Substitutions in a minibinder against a Brevundimonas DUF7684 family protein

The binder covered a surface of the target made of one face of a helix, a stretch of strand and neighbouring loops, where aspartates were interspersed with hydrophobic side chains. All structures and effects on binding described here came from computation, and none was measured.

Target sequence: MKVSYLHLPAGGEVPAVGPNEPFKAIVVAEQAVDQDWRAAVSRWLVSTGCLYMMAWGVECASWDDSVDWACLHARDFADLADYENLVMTTWHEQEALAEAFWFAGHCAHHPAVALNTTLIVHISSDERREELLRLYDEAQRD

Starting binder, 70 residues: MPRYMSPSVAAKLKTPEEVEAFETVYDYLVERGKDPEAFFELHSADFIVKVGKLVELVEEAEEEYRRRNR

A model of the two together, with the target as the first chain:
Amino acid sequence: MKVSYLHLPAGGEVPAVGPNEPFKAIVVAEQAVDQDWRAAVSRWLVSTGCLYMMAWGVECASWDDSVDWACLHARDFADLADYENLVMTTWHEQEALAEAFWFAGHCAHHPAVALNTTLIVHISSDERREELLRLYDEAQRD
Amino acid sequence: MPRYMSPSVAAKLKTPEEVEAFETVYDYLVERGKDPEAFFELHSADFIVKVGKLVELVEEAEEEYRRRNR
């Protein structure tokens, strides 16, 4: 299982590329963001191969909805019975971040595709790569 | 015609949310000429709930389009 970290300040430049394989994303949202920017990030996740997105933090349910819309738009609203390309989503309210990280490592399974890469998308003013990667690693041992 | 829920599918659907998603997805599949029983036998409750959510979003988008094209 490979884990990476992306610092993405609210309103920041959305990356052009992502992992070169299907992946899980954990959106760790510590800032409120503009709806159109959230949609742009969500489209980026879906277009680069995200098949499971877990949202924790500020407006996490809105991140869940935003990825659902991105999935529908990417398919041009085509037949939903084609399950192999659907993006699973969850949002994690009233949980410690470590609990969401544990869920990501133990429960977040896609029904059609094995997902062996996890990307932490940290929506925050300050980069905390080492802290979040350590917390993720510690959460898996519990 | 009433929706059919086999015993094996019924055993998967434990919450009101899951049952509601079953109904939404069932009707969606019938309207598209698909076999609902085959779909529900194949998929987990979590996947059925996700598809149900997406069907609701599609219906919302279609209603918005109709309002704008009066």

At the start, the binder's fourth helix made most of the contacts. Its Phe47, Leu54 and Leu57 lay against the target's Trp69, Leu72, Leu80, Tyr83, Leu86 and Pro111, while its Lys50 and Lys53 paired with aspartates on the target helix. The binder's Tyr28, Arg32 and Lys34 met the target loop around Asp79. Each round changed the best design so far and was compared with it.

Round 1 made the substitution K53D, and the predicted outcome was a loss. The binder's Lys53 had formed salt bridges with the target's Asp64, Asp65 and Asp68. Aspartate held no steady contact, probably because it was short and repelled by that acidic cluster. The binder's Ala61 also lost contact with the target's Trp69.

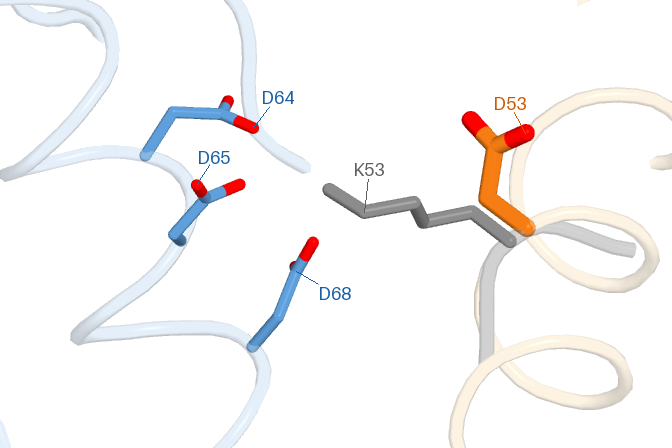
K53D beside the target's Asp64, Asp65 and Asp68, with the old side chain in gray, the new one in orange and target residues in blue. Here and below, any dashes link polar atoms that lie close in one sampled model; the text goes by what most predictions agree on, which may be fewer bonds.

In round 2, the L57Q variant was predicted to bind far worse. The binder's Leu57 had rested against the target's Asp68, Trp69 and Leu72. With glutamine no reliable bound arrangement emerged, which suggested that a polar amide was a poor partner for the tryptophan and leucine.

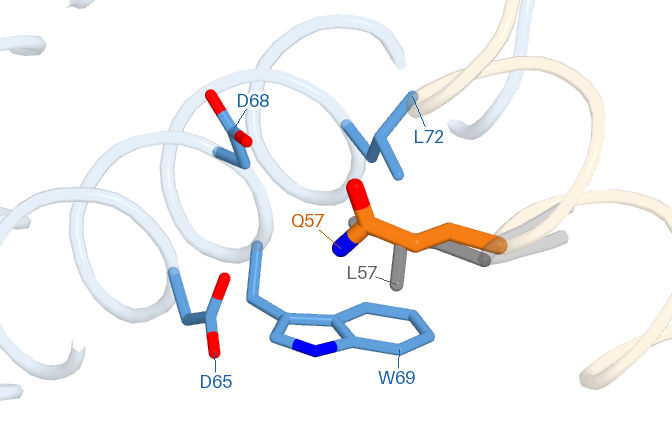
L57Q with the target's Asp65, Asp68, Trp69 and Leu72.

Round 3 introduced K50R, and the binder was expected to hold the target much less strongly. Its Lys50 had made a salt bridge to the target's Asp68, a hydrogen bond to Thr89, and packing contacts with Met88 and Thr89. Arginine kept the charge, yet the complex could not be modelled with confidence. Its bulkier tip may not have fitted between helix and strand.

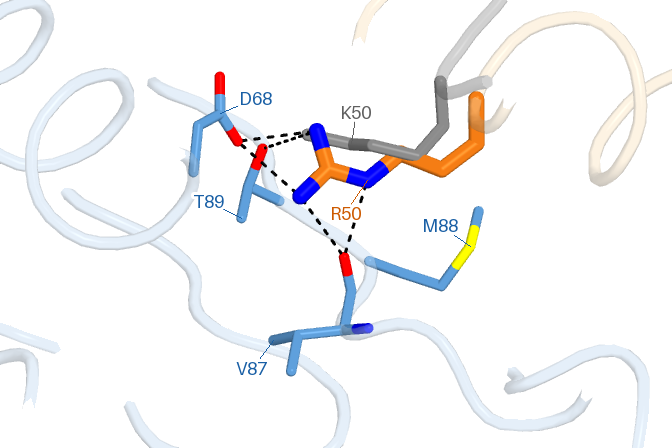
K50R with the target's Asp68, Val87, Met88 and Thr89.

With K50Q in place in round 4, the binder plausibly bound better, according to the computation. Glutamine gave up the salt bridge but hydrogen-bonded to the target's Asp68 and Thr89 and to the backbone of Val87 and Thr89, while still touching Met88. An amide both donates and accepts hydrogen bonds, which probably suited the exposed strand. The binder's Lys53 also traded its bridge to the target's Asp65 for hydrogen bonds to Thr89. K50Q was carried forward.

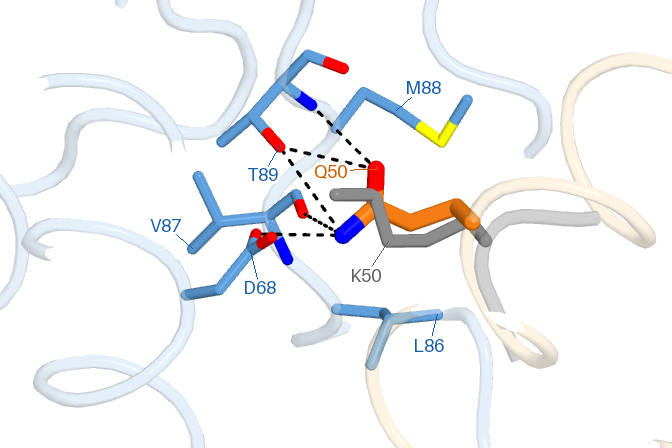
K50Q with the target's Asp68 and the stretch from Leu86 to Thr89.

For Q50G in round 5, the computed outcome was a large loss. Glycine removed the side chain that had tied the binder to the target's Asp68, Val87 and Thr89, and the binder's placement became uncertain. Glycine may also have loosened the helix.

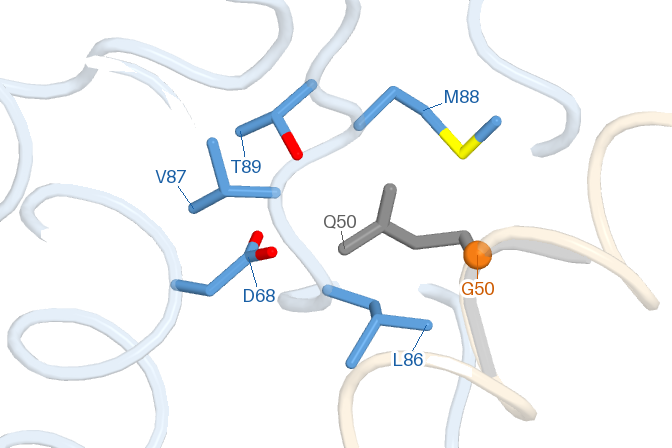
Q50G, laid onto the earlier design's pose, with the target's Asp68 and Leu86 to Thr89.

The round 6 variant, combining D46L and K53E, was predicted to bind far worse. The binder's Asp46 had only grazed the target's Met88, whereas Lys53 had engaged Asp64, Asp68 and Thr89. No dependable model of the complex resulted. Charge repulsion at position 53 would agree with round 1, but the two substitutions were not tested separately.

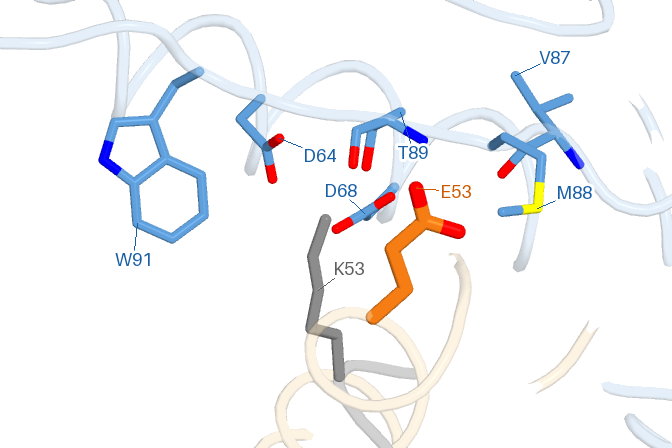
K53E, laid onto the earlier design's pose, with the target's Asp64, Asp68, Thr89 and Trp91.

After F47I in round 7, the binder was expected to bind about as strongly as before. Like phenylalanine, isoleucine lay against the target's Leu86 and Pro111, although the binder's Leu54 lost touch with Leu86. An aromatic ring therefore seemed dispensable here. With no gain, Phe47 was retained.

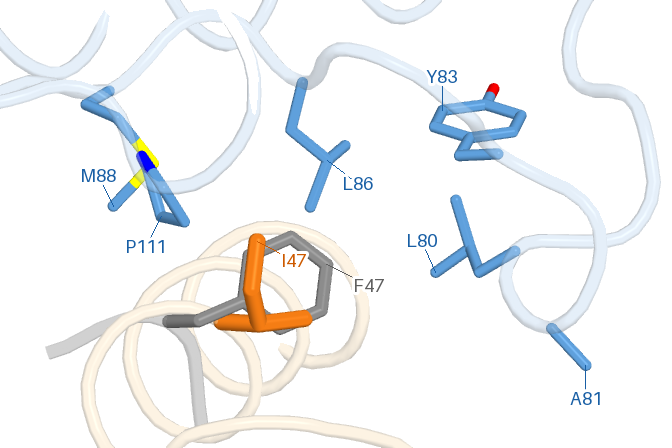
F47I with the target's Tyr83, Leu86, Met88 and Pro111.

With L54Y in round 8, modelled binding was much weaker. The binder's Leu54 had nestled among the target's Asp68, Leu72, Leu80 and Leu86. Tyrosine kept these neighbours, reached Cys71 and hydrogen-bonded to the backbone of Val87. The added contacts did not explain the loss, though the large ring may have crowded a pocket better suited to leucine.

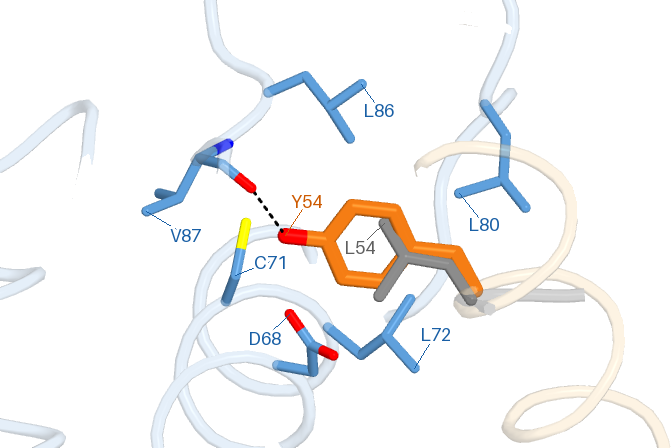
L54Y with the target's Asp68, Cys71, Leu72, Leu80, Leu86 and Val87.

In round 9, the predicted result of E60D was a loss. The binder's Glu60 had merely brushed the target's Trp69, and aspartate made no lasting contact. So small a change explained little, but aspartate's lower helix propensity may have contributed.

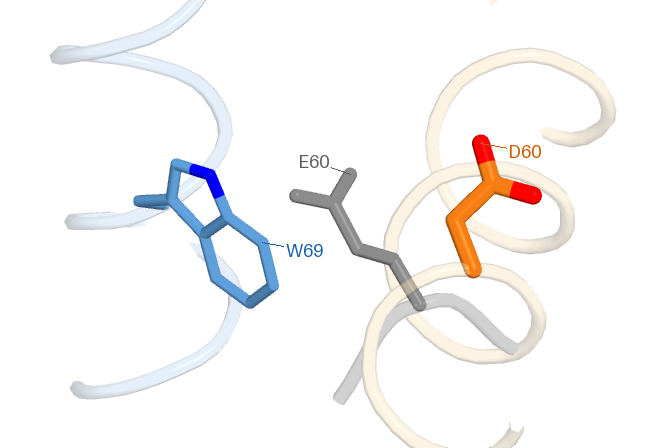
E60D beside the target's Trp69.

The L57Y variant of round 10 bound far worse in the prediction. Tyrosine replaced the binder leucine that lay on the target's Asp68, Trp69 and Leu72, and the model could not place the binder with confidence. Together with round 2, this suggested that the site favored a compact, fully nonpolar side chain.

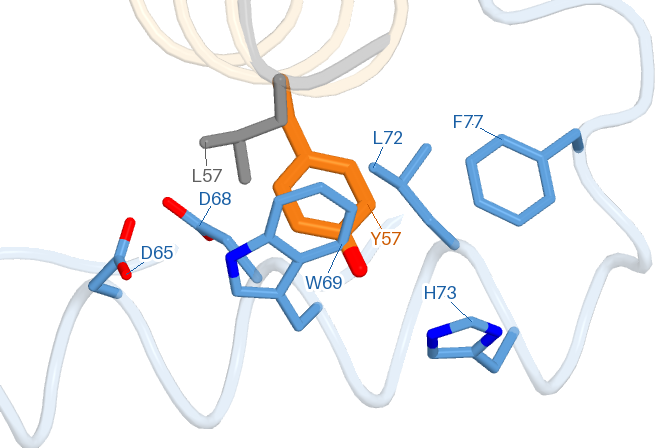
L57Y, laid onto the earlier design's pose, with the target's Asp68, Trp69, Leu72, His73 and Phe77.

Round 11 made K34R, and the binder was expected to bind more strongly. Lys34, in a binder loop, had at this stage paired only with the target's Asp79. Arginine formed salt bridges to both Asp79 and Asp82 and lay against Ala81, its broad guanidinium group apparently able to serve two carboxylates. K34R was carried forward alongside K50Q.

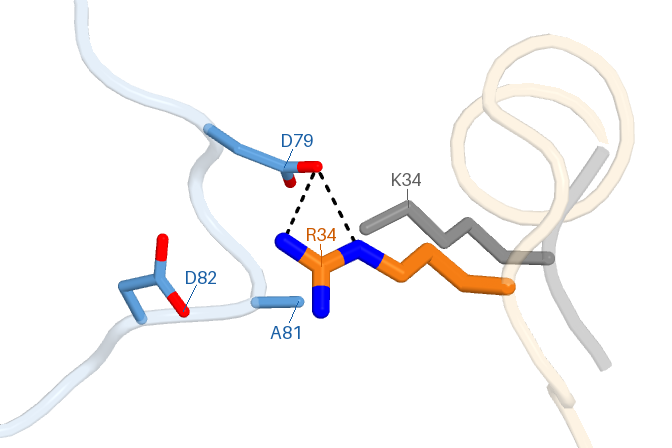
K34R with the target's Asp79, Ala81 and Asp82.

With F47Q in round 12, predicted binding was much poorer. In the best design so far, the binder's Phe47 touched the target's Tyr83, Leu86, Met88 and Pro111. Glutamine kept only Pro111, and the binder's Arg34 lost contact with Ala81. Since isoleucine had been tolerated, hydrophobic character was probably what this patch required.

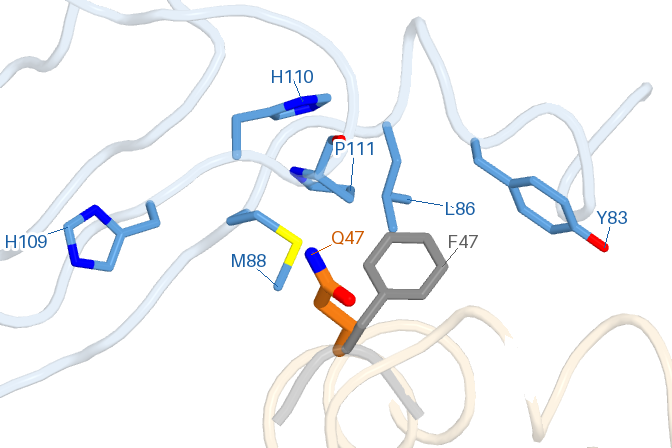
F47Q with the target's Tyr83, Leu86, Met88 and Pro111.

For K53N in round 13, the computed outcome was a large loss. The binder gave up its salt bridges from this position to the target's Asp64 and Asp68, along with the hydrogen bonds to Thr89. A new contact between its Val58 and the target's Phe77 did not compensate. Asparagine is neutral, so avoiding repulsion seemed insufficient without lysine's reach and positive charge.

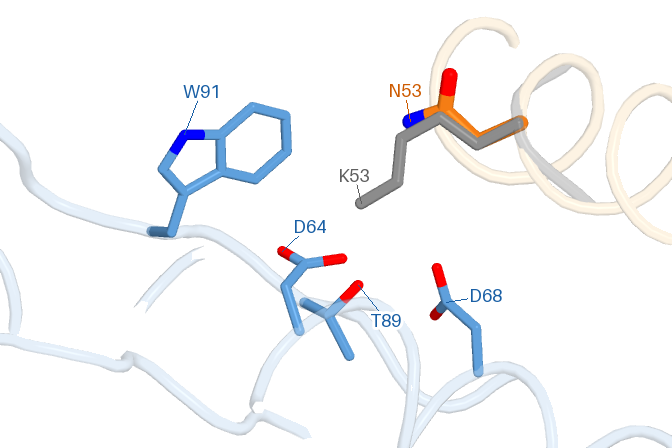
K53N with the target's Asp64, Asp68, Thr89 and Trp91.

The round 14 variant, carrying L29A and H43Y, was predicted to bind far worse. The binder's Leu29 had scarcely reached the target's Ala81, and alanine touched Phe77 instead. Tyr43 kept histidine's contact with the target's Tyr83 and added a hydrogen bond to the backbone of Ala81. However, the binder's Tyr28 lost its hydrogen bond to the Leu80 backbone, and Arg34 let go of Asp79 and Ala81. The hold on this target loop seemed disturbed, though neither substitution could be singled out.

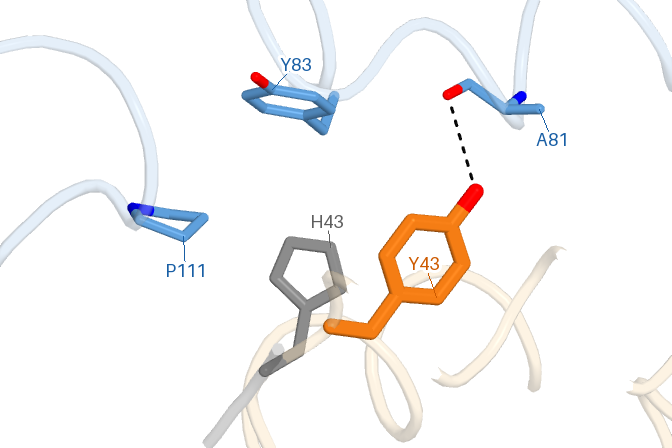
H43Y with the target's Ala81, Tyr83 and Pro111.

Round 15 combined E56V and E60Q, and the binder was expected to bind more strongly. Its position 56 had no steady target contact before or after, position 60 still only skimmed the target's Trp69, and its Phe39 lost a contact with Ala81. The contacts did not account for the gain. Removing two negative charges near an acidic surface may have helped, but neither substitution could be credited alone. Both were carried forward.

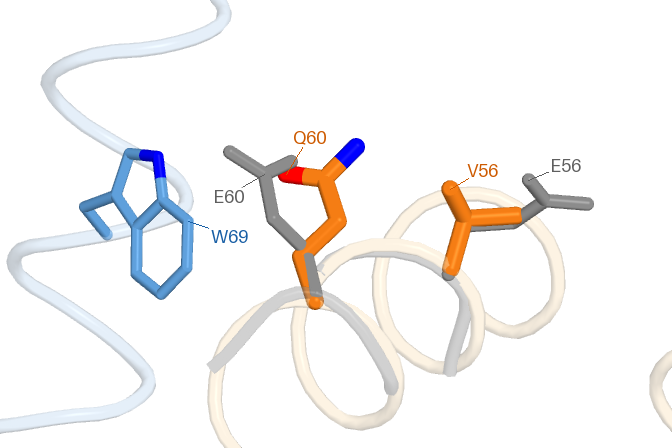
E60Q and E56V, with the target's Trp69.

With R32S in round 16, modelled binding was weaker. The binder's Arg32 by then made only marginal contact with the target's Asp79, as did serine. The binder's Tyr28 gained a hydrogen bond to Asp79, but its Phe47 lost the target's Met88 and its Ala61 lost Phe77. Those shifts, or the loss of a positive charge near the acidic loop, may have been responsible.

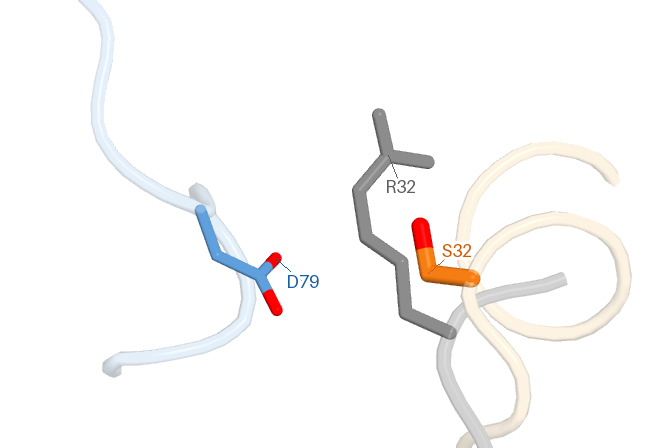
R32S beside the target's Asp79.

The best design overall was that of round 15, carrying K34R, K50Q, E56V and E60Q. It was predicted to bind far better than the starting design, with a confidently modelled interface.

Final binder: MPRYMSPSVAAKLKTPEEVEAFETVYDYLVERGRDPEAFFELHSADFIVQVGKLVVLVEQAEEEYRRRNR

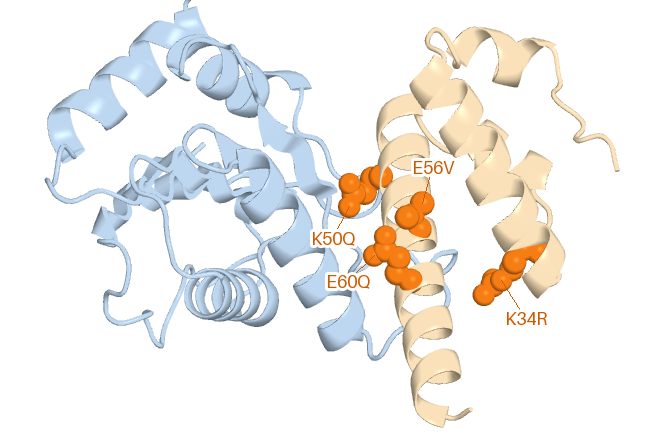
The final complex, with the target in pale blue, the binder in pale orange and the side chains that differ from the start as orange spheres.

For this target, the predictions favored a hydrophobic binder helix face supported by well-placed polar groups. Leucine suited binder position 54, among the target's Leu72, Leu80 and Leu86, and position 57, against Trp69 and Leu72. Position 47 needed a hydrophobe, phenylalanine or isoleucine, over the target's Leu86 and Pro111. Glutamine did best at position 50, bonding to the target's Asp68 and the backbone of Val87 and Thr89. Lysine at 53 and arginine at 34 served the target's Asp64/Asp68 and Asp79/Asp82 pairs, respectively. Keeping Arg32 was also favored, as was replacing the binder's Glu56 and Glu60 together with neutral residues.

The predictions disfavored acidic or short side chains at binder position 53, glutamine at 47 or 57, tyrosine at 54 or 57, arginine or glycine at 50, and aspartate at 60.